A single phenylalanine gives this site its character: it is the only aromatic residue in a patch otherwise built from small side chains, greasy ones and a scattering of charges. The patch belongs to an ankyrin repeat domain-containing protein from Endozoicomonas acroporae, and our binder is an 88-residue minibinder. Ankyrin repeats are stacked helical units that commonly serve as protein-binding surfaces. Every structure and every binding outcome below is computed, so read them as predictions, not as laboratory results.

Target sequence: SLAKKKEKDKSVRTALTAAVNATAFAVHTGATQSLQSIDPSLAKEKDNDGQTALHTAALSGQTEAIRTLLTIDPSLAKEKDNNGRTALQIASFKGHTEAIQALL

Starting binder sequence: SSMTAKELWEKIKEEAKDNPKFLKLLEELMDEFKKILDGEITEEKIEEFLKNAEEKIKKEIKENPSPELPGIYALFAILVFMMVKEKL

The predicted pose of the binder on its target:
Amino acid sequence: SLAKKKEKDKSVRTALTAAVNATAFAVHTGATQSLQSIDPSLAKEKDNDGQTALHTAALSGQTEAIRTLLTIDPSLAKEKDNNGRTALQIASFKGHTEAIQALL
Amino acid sequence: SSMTAKELWEKIKEEAKDNPKFLKLLEELMDEFKKILDGEITEEKIEEFLKNAEEKIKKEIKENPSPELPGIYALFAILVFMMVKEKL
Repeated sequence: SLAKKKEKDKSVRTALTAAVNATAFAVHTGATQSLQSIDPSLAKEKDNDGQTALHTAALSGQTEAIRTLLTIDPSLAKEKDNNGRTALQIASFKGHTEAIQALL
Repeated sequence: SSMTAKELWEKIKEEAKDNPKFLKLLEELMDEFKKILDGEITEEKIEEFLKNAEEKIKKEIKENPSPELPGIYALFAILVFMMVKEKL
């Protein structure tokens, strides 16, 4: 049903957000070496709105997470969500100036 | 090639092997998480688990710091995301 699909979408998004926040924490403490050994295809995983971790980080203005994700896989910058938006377009719409700079 | 959730969990355990107290915490959290996945999965249960896990993990990192631990925590959070997405 639609209600059950919406609940699943929220669960997936919540877990993705936690992964982005944990990544930002690791970057702030200088512990990025473990993240760089991750298979880049994991960074391309999309939630049910077609959003990667990079989209979520851009929406929240998490500049350090953005830098780390682009180091792992620069092609994430080209990924479009289900609305056809890149992370740069999301950061621009939200006015996240430092995030915009990290995505340029 | 892409890494499976099982392969990532084994990588996490290997990365944490020199930090046995931290590894034990992650194993306990993973056991708890698997019980959630075996039952009725709701966003509320996932959020509650993640908040509790973050609190416990950050406390352990603060009390017994090692430079690799924040990165291992990030890998664990990615693993949880993968497992939720695979189950749903």

The phenylalanine is target Phe25. Around it lie target Ala22, Ala26 and Thr29; further along come Thr14, Ala15 and Val12, then the charged residues Lys8, Lys10, Glu45 and Lys46. The binder covers this surface mainly with helices 3 and 4. In each step we edit the best design so far, which we call the parent, and ask how the change should affect binding.

Step 1 makes two edits at the binder's edges. Ser1→Met changes a loop residue that only grazes target Asp39, and Leu29→Lys changes a helix 2 residue with no steady target contact. After Ser1→Met and Leu29→Lys, the binder likely binds as before, so the parent stays. Met1 now rests against target Leu42, as does binder Phe81, while Lys29 still touches nothing steadily. Perhaps a greasy contact this far out adds little.

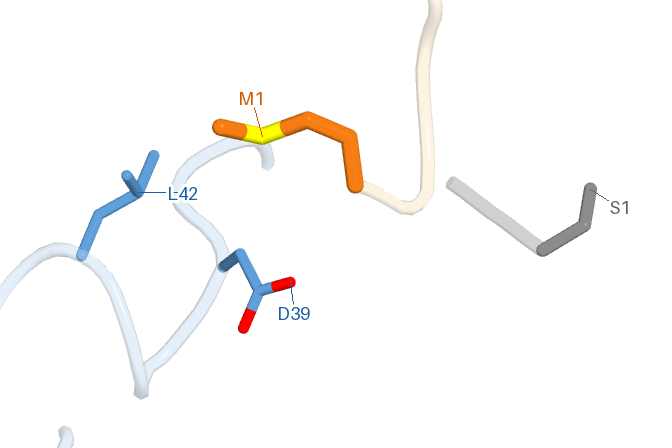
Ser1→Met in close-up, with the old binder laid onto the new pose: old side chain gray, new one orange, target Asp39 and Leu42 blue. Each close-up shows one of several predicted models, with close polar atoms joined by dashes; a bond that most other predictions lack is treated as absent in the text.

Step 2 pairs Glu47→Asp with Pro70→Gly. Glu47, on helix 3, sits against target Thr14. Pro70, on helix 4, covers target Phe25, Ala26, Thr29 and Ala31. Adding both edits to the binder should make binding tighter, and the pair becomes part of the new parent. Asp47 keeps its Thr14 contact, but Gly70 only grazes the surface, and binder Lys11 loses its hydrogen bond to target Ser37. Binder Ile61 now reaches Phe25; the smaller glycine may leave it room, though the contacts alone don't explain the gain.

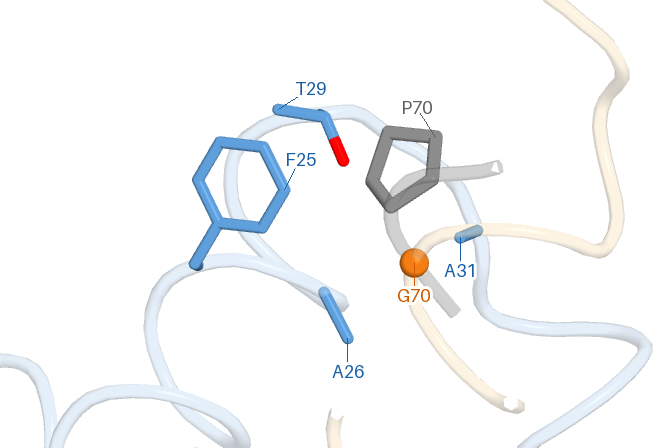
Pro70→Gly in close-up, with target Phe25, Ala26, Thr29 and Ala31.

Step 3 combines Ile41→His with Tyr73→Leu. Ile41 is a loop residue lightly touching target Glu7 and Ser11. Tyr73, on helix 4, lies against target Ala22 and Phe25. For this binder, the pair is predicted to hinder binding badly, and the parent stays. The model no longer places the binder with confidence, so we can't read new contacts. Leucine has neither the ring nor the hydroxyl of tyrosine, which may matter beside Phe25, but the histidine is not cleared.

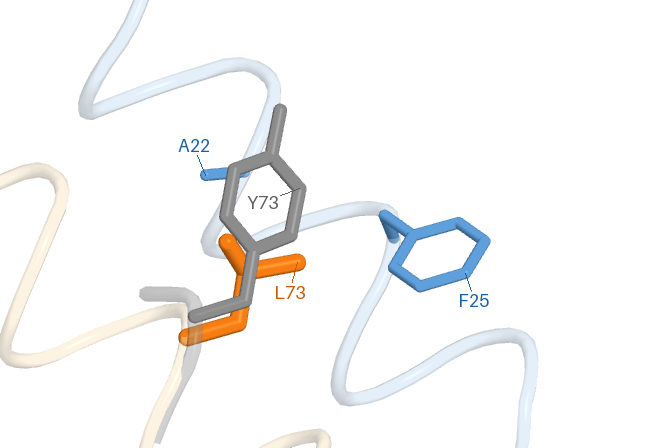
Tyr73→Leu in close-up, the variant laid onto the earlier design's pose, with target Ala22 and Phe25.

Step 4 moves to the end of the binder with Lys85→Val and Leu88→Ile. In the parent, Lys85 lies loosely near target Val12, Glu45 and Lys46, while Leu88 sits against target Lys8. In this model, the two edits appear to leave the binder worse at binding the target, so neither is kept. Val85 rests on Val12, and Ile88 keeps the Lys8 contact. A plausible reason is that valine gives up a positive charge near the negative Glu45.

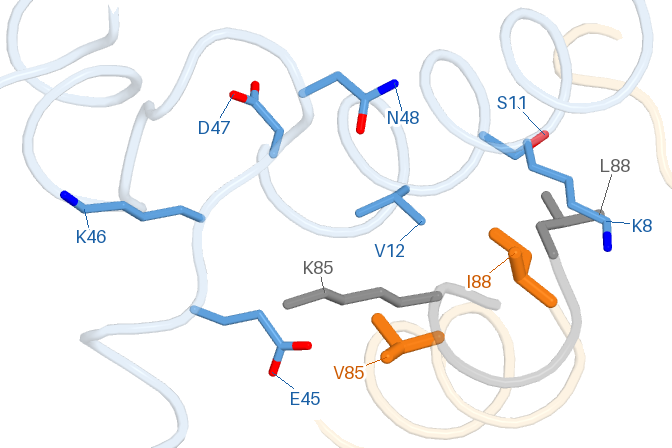
Lys85→Val and Leu88→Ile in close-up, with target Lys8, Ser11, Val12, Glu45, Lys46, Asp47 and Asn48.

Step 5 tries Ala74→Val with Lys85→Arg. Ala74, on helix 4, touches target Ala22; Lys85 has the same loose surroundings as before. The model suggests that the pair leaves affinity for the target higher than before, and both edits carry forward. Val74 now meets target Ala22, Thr23, Leu35 and Ile38. Arg85 rests on Val12, forms a salt bridge with Glu45 and hydrogen-bonds to the backbone of Lys46. The backbone of binder Gly71 also gains a hydrogen bond to target Ser34. Added greasy bulk and better-used charge both look helpful, but we can't divide the credit.

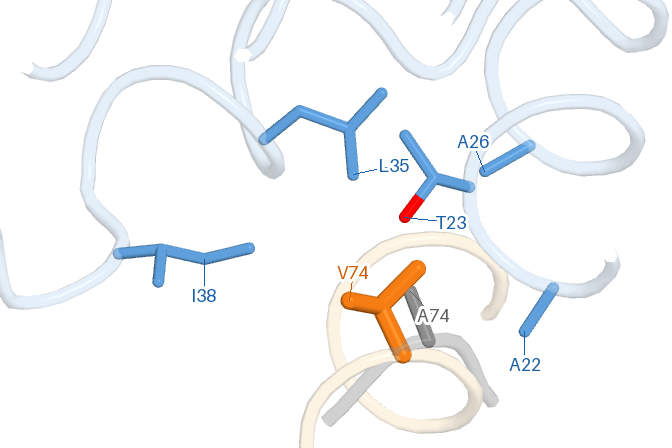
Ala74→Val in close-up, with target Ala22, Thr23, Ala26, Leu35 and Ile38.

Step 6 makes the edits Asp47→Phe and Tyr73→Ile. Asp47 sits against target Thr14, and Tyr73 against target Ala22 and Phe25. Honestly, the double mutant looks like a large step backward in the model, and the parent stays. Phe47 still meets Thr14, and Ile73 still meets Phe25 but loses Ala22; binder Leu50 also loses target Ala15. Isoleucine is greasy but not aromatic, so it may be a poor stand-in for tyrosine here, though bulky Phe47 could share the blame.

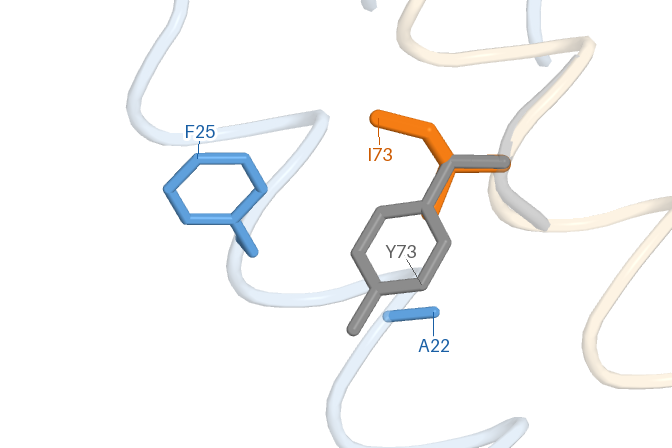
Tyr73→Ile in close-up, with target Ala22 and Phe25.

Step 7 brings Lys58→Ile and Leu88→Trp. Lys58, on helix 3, lies along target Phe25, and Leu88 sits against target Lys8. With these edits, the binder is predicted to bind more tightly, and the new parent carries both. Ile58 keeps the Phe25 contact, while Trp88 covers Lys8 and adds target Ser11. An uncharged, greasy side chain probably suits Phe25 better than lysine does, but the larger Trp88 contact may contribute too.

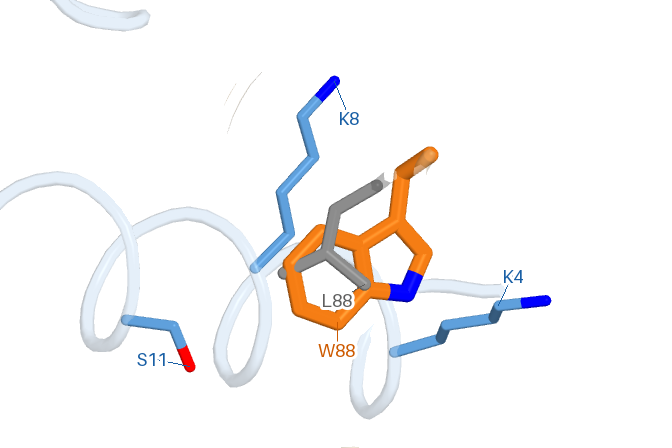
Leu88→Trp in close-up, with target Lys4, Lys8 and Ser11.

Step 8 trims two helix 3 residues: Glu44→Asp and Lys62→Ala. Glu44 lightly touches target Glu7, and Lys62 lightly touches target Phe25. Adding both edits to the binder should make binding weaker, so the parent is unchanged. Asp44 stays at the edge of Glu7, and Ala62 no longer reaches the target steadily. Losing that slight touch is a thin explanation; the contacts don't really account for the result.

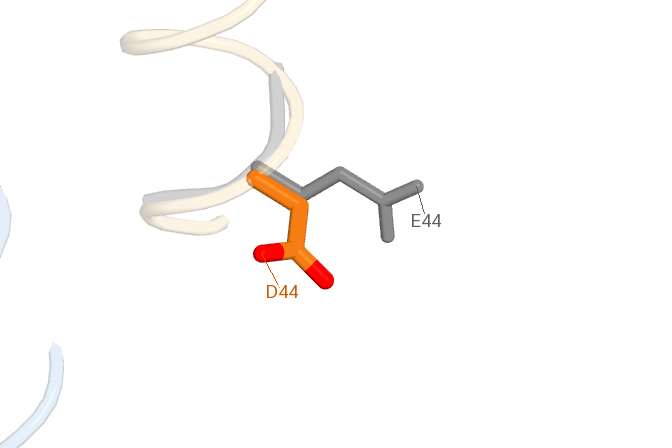
Glu44→Asp in close-up; no target residue is close enough to be drawn.

Step 9 edits neighbors on helix 4: Phe81→Met and Met82→Asn. Phe81 lies against target Val12, Ala15, Leu16, Glu45 and Asp47, while Met82 just reaches target Leu42. For this binder, the combination is predicted to hinder binding severely, and we return to the parent. The binder has no reliable predicted placement, so its contacts are unknown. One possible cause is the polar asparagine near greasy Leu42, but this step can't separate the two edits.

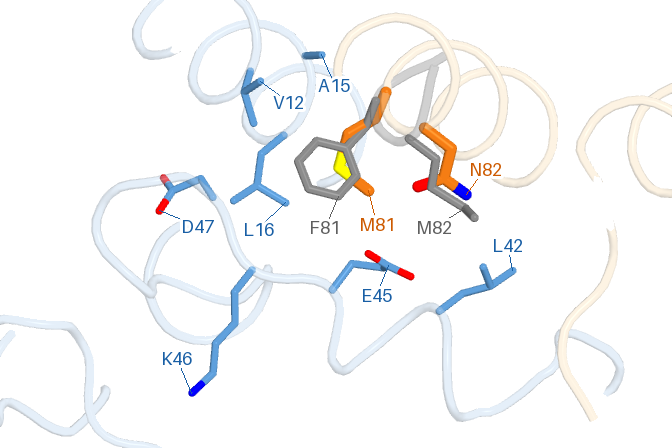
Phe81→Met and Met82→Asn in close-up, with target Val12, Ala15, Leu16, Leu42, Glu45, Lys46 and Asp47.

Step 10 pairs Tyr73→Phe with Arg85→Glu. Tyr73 lies against target Ala22 and Phe25. Arg85 rests on target Val12, pairs with Glu45 and hydrogen-bonds to the backbone of Lys46. In this model, the edits appear to leave the binder far worse at binding the target, and neither is kept. Again the predicted placement is unreliable. Glu85 would set a negative charge near negative Glu45, a likely source of repulsion, while the effect of removing only tyrosine's hydroxyl stays unresolved.

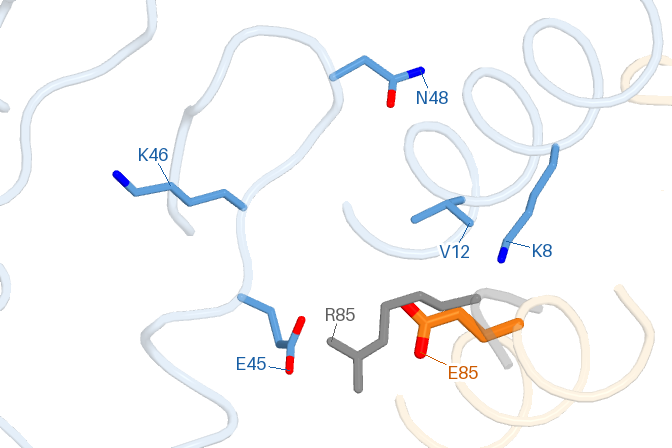
Arg85→Glu in close-up, with target Lys8, Val12, Glu45, Lys46 and Asn48.

Step 11 tests Glu43→Arg with Phe81→Met. Glu43, on helix 3, makes backbone hydrogen bonds to target Glu7 and Ser11, lies against Lys10 and Ser11, and hydrogen-bonds to Thr14 through its side chain. Phe81 has the contacts described in step 9. The model suggests that the pair leaves affinity for the target where it was, so the parent stays. Arg43 forms a salt bridge with Glu7 but brings like charge close to Lys10. Met81 keeps every Phe81 contact except Asp47. Around them, small contacts are both gained and lost. The new salt bridge may offset the lost hydrogen bonds.

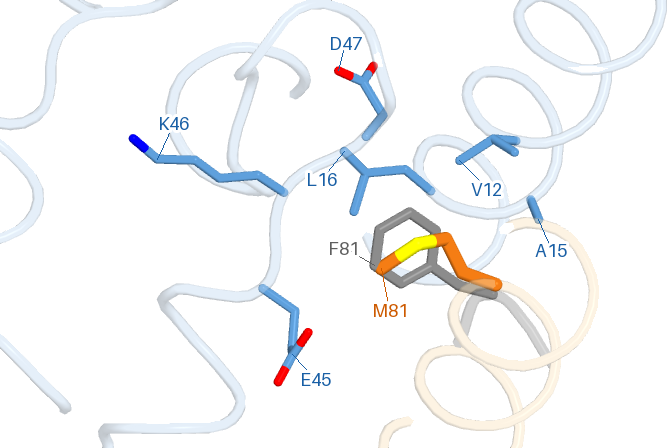
Phe81→Met in close-up, with target Val12, Ala15, Leu16, Glu45, Lys46 and Asp47.

Step 12 makes Arg85→Lys and Trp88→Leu. Arg85 serves target Val12, Glu45 and Lys46 as before, and Trp88 covers target Lys8 and Ser11. Honestly, this mutant looks like a step backward in the predictions, and the parent holds. Lys85 keeps all of arginine's listed contacts, Leu88 keeps Lys8 but drops Ser11, and binder Met82 gains Glu45. Those changes are too small to explain the loss with any confidence.

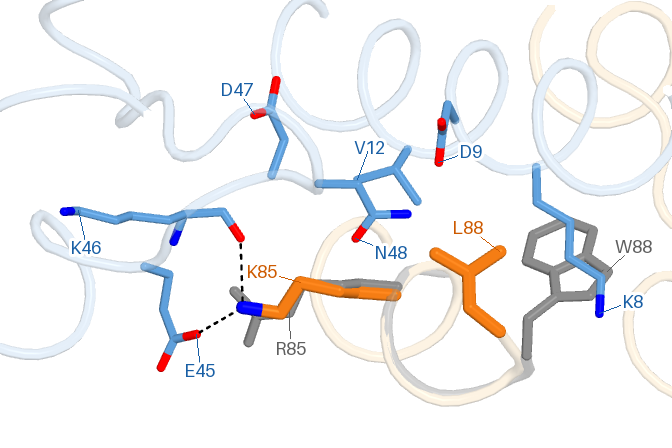
Arg85→Lys and Trp88→Leu in close-up, with target Lys8, Asp9, Val12, Glu45, Lys46, Asp47 and Asn48.

Step 13 combines Glu43→Met with Val84→Ala. Glu43 holds the hydrogen bonds described in step 11, and Val84, on helix 4, fits against target Ser11, Val12 and Ala15. After these edits, the binder is expected to bind much more loosely, and both are dropped. No dependable pose emerges, so new contacts can't be listed. Methionine's side chain offers neither glutamate's hydrogen bond to Thr14 nor a charge to pair with a neighbor, which may hurt; the smaller alanine may also cost greasy contact.

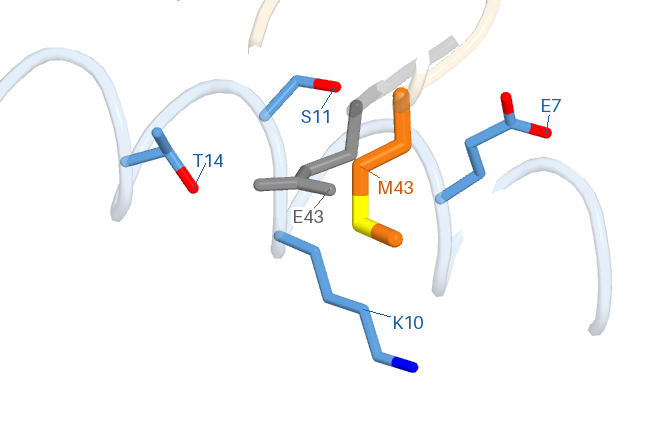
Glu43→Met in close-up, with target Glu7, Lys10, Ser11 and Thr14.

Step 14 edits Met3→Tyr and Pro67→Ser. Met3, in a loop, lightly touches target Asp39, Ser41 and Leu42. Pro67, on helix 4, makes a backbone hydrogen bond to target Ser34. Adding the pair to the binder should make binding no different, so the parent remains. Tyr3 rests more firmly on Asp39 and Leu42, Ser67 only skims Ala31 and Ser34, and binder Glu43 gains contact with Thr14. The larger tyrosine's gain may roughly balance the lost hydrogen bond.

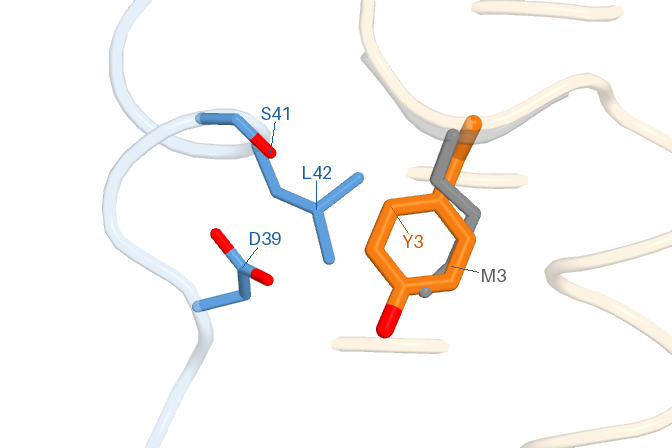
Met3→Tyr in close-up, with target Asp39, Ser41 and Leu42.

Step 15 tries Leu75→Met and Phe81→Tyr, both on helix 4. Leu75 lightly touches target Ile38 and Leu42; Phe81 has the same contacts as in step 9. For this binder, the pair is predicted to hinder binding strongly, and the parent stays. Met75 shifts to target Ser37. Tyr81 keeps Val12, Ala15 and Leu16 but loses Glu45 and Asp47, and Arg85 loses Val12 and the Lys46 backbone. Tyrosine's added hydroxyl may be unwelcome in this greasy spot, though Met75 remains a suspect.

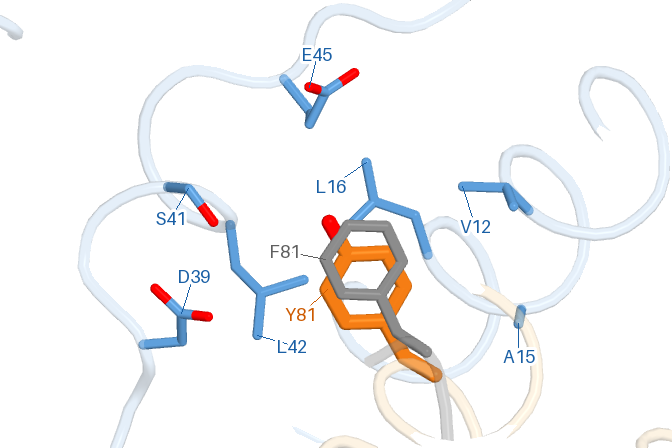
Phe81→Tyr in close-up, with target Val12, Ala15, Leu16, Asp39, Ser41, Leu42 and Glu45.

Step 16 makes Ile61→Thr and Tyr73→His. Ile61, on helix 3, rests against target Phe25, and Tyr73 against Ala22 and Phe25. In this model, the edits appear to leave the binder far worse at binding the target, so neither carries forward. The predicted placement is lost once more. Both new side chains are more polar than the ones they replace, which probably suits Phe25 poorly, but the edits can't be judged separately.

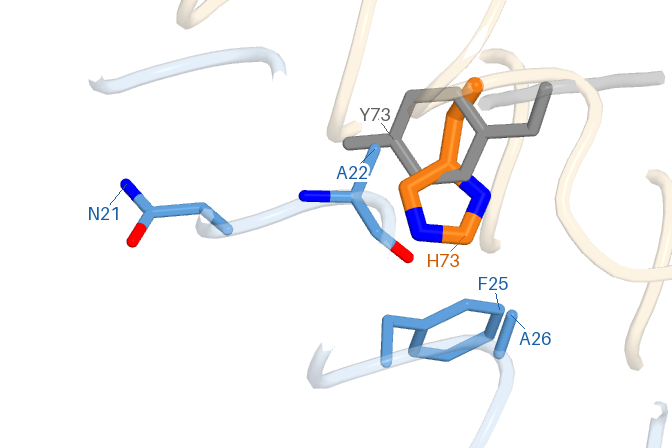
Tyr73→His in close-up, the variant laid onto the earlier design's pose, with target Asn21, Ala22, Phe25 and Ala26.

Step 17 makes three edits: Ile41→Val, Asn64→Gly and Trp88→Leu. Ile41 lightly touches target Glu7, Asn64 has no steady target contact, and Trp88 covers target Lys8 and Ser11. The model suggests that the trio leaves affinity for the target higher than before, and all three become part of the parent. Val41 and Gly64 change no listed contacts of their own. Leu88 loses Ser11 but gains a backbone hydrogen bond to Lys8, and Glu43 now also rests on Thr14. The new hydrogen bond may help, but no single edit earns the credit.

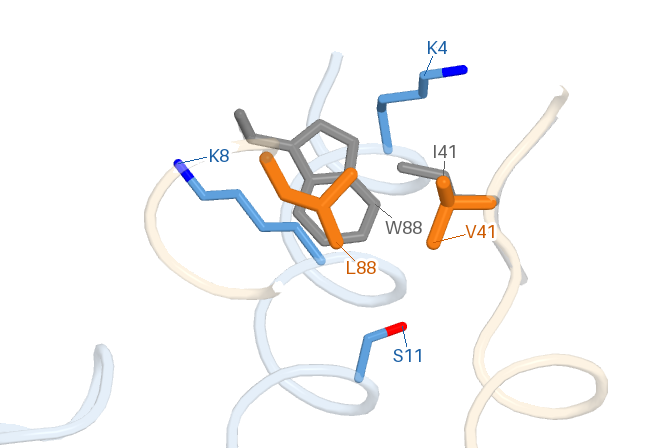
Trp88→Leu and Ile41→Val in close-up, with target Lys4, Lys8 and Ser11.

This last parent is the best design overall, and it is predicted to bind far better than the starting binder. It carries Ile41→Val, Glu47→Asp, Lys58→Ile, Asn64→Gly, Pro70→Gly, Ala74→Val and Lys85→Arg; position 88 is back to its original leucine.

Final binder sequence: SSMTAKELWEKIKEEAKDNPKFLKLLEELMDEFKKILDGEVTEEKIDEFLKNAEEKIIKEIKEGPSPELGGIYVLFAILVFMMVREKL

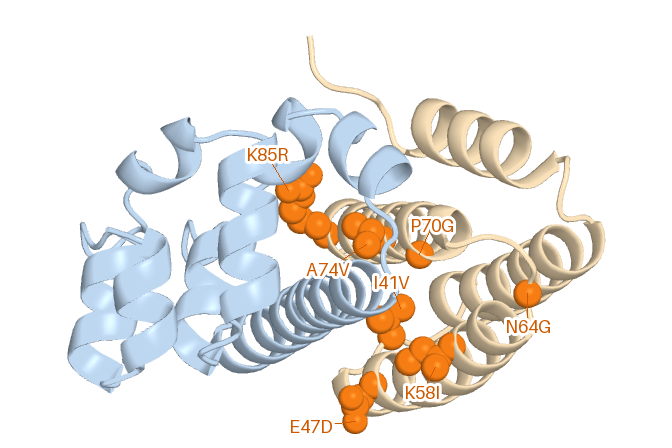
The whole final complex, target pale blue and binder pale orange, with side chains that differ from the start shown as orange spheres.

What does this target want from a binder? Around target Phe25, the predictions favor tyrosine at binder position 73 and greasy side chains at 58 and 61. Leucine, isoleucine, phenylalanine and histidine at 73 all appear in much weaker designs, though always beside another edit. Valine at 74 fits the neighboring greasy surface, and glycine at 70 belongs to an improved pair despite touching less.

Near target Glu45, the predictions favor a positive charge at position 85. Arginine is the preferred choice; lysine keeps its contacts but comes with a weaker pair, and valine or glutamate is best avoided. At 81, phenylalanine is the safe choice: methionine is tolerated in one pairing but not in another, while tyrosine appears in a much weaker one. Valine at 84 helps cover target Val12, and its swap to alanine sits in a much weaker pair.

Near target Thr14, the predictions favor glutamate at 43 and a small acid, aspartate, at 47. Arginine at 43 can be tolerated, but methionine there and phenylalanine at 47 both accompany large losses. At 88, leucine and tryptophan each appear in improved designs, so the surrounding edits matter. The edges, at positions 1, 3, 29 and 67, look more forgiving. Spend design effort first on the center: greasy contact around Phe25, positive charge facing Glu45, and no polar or like-charged replacements where those contacts form.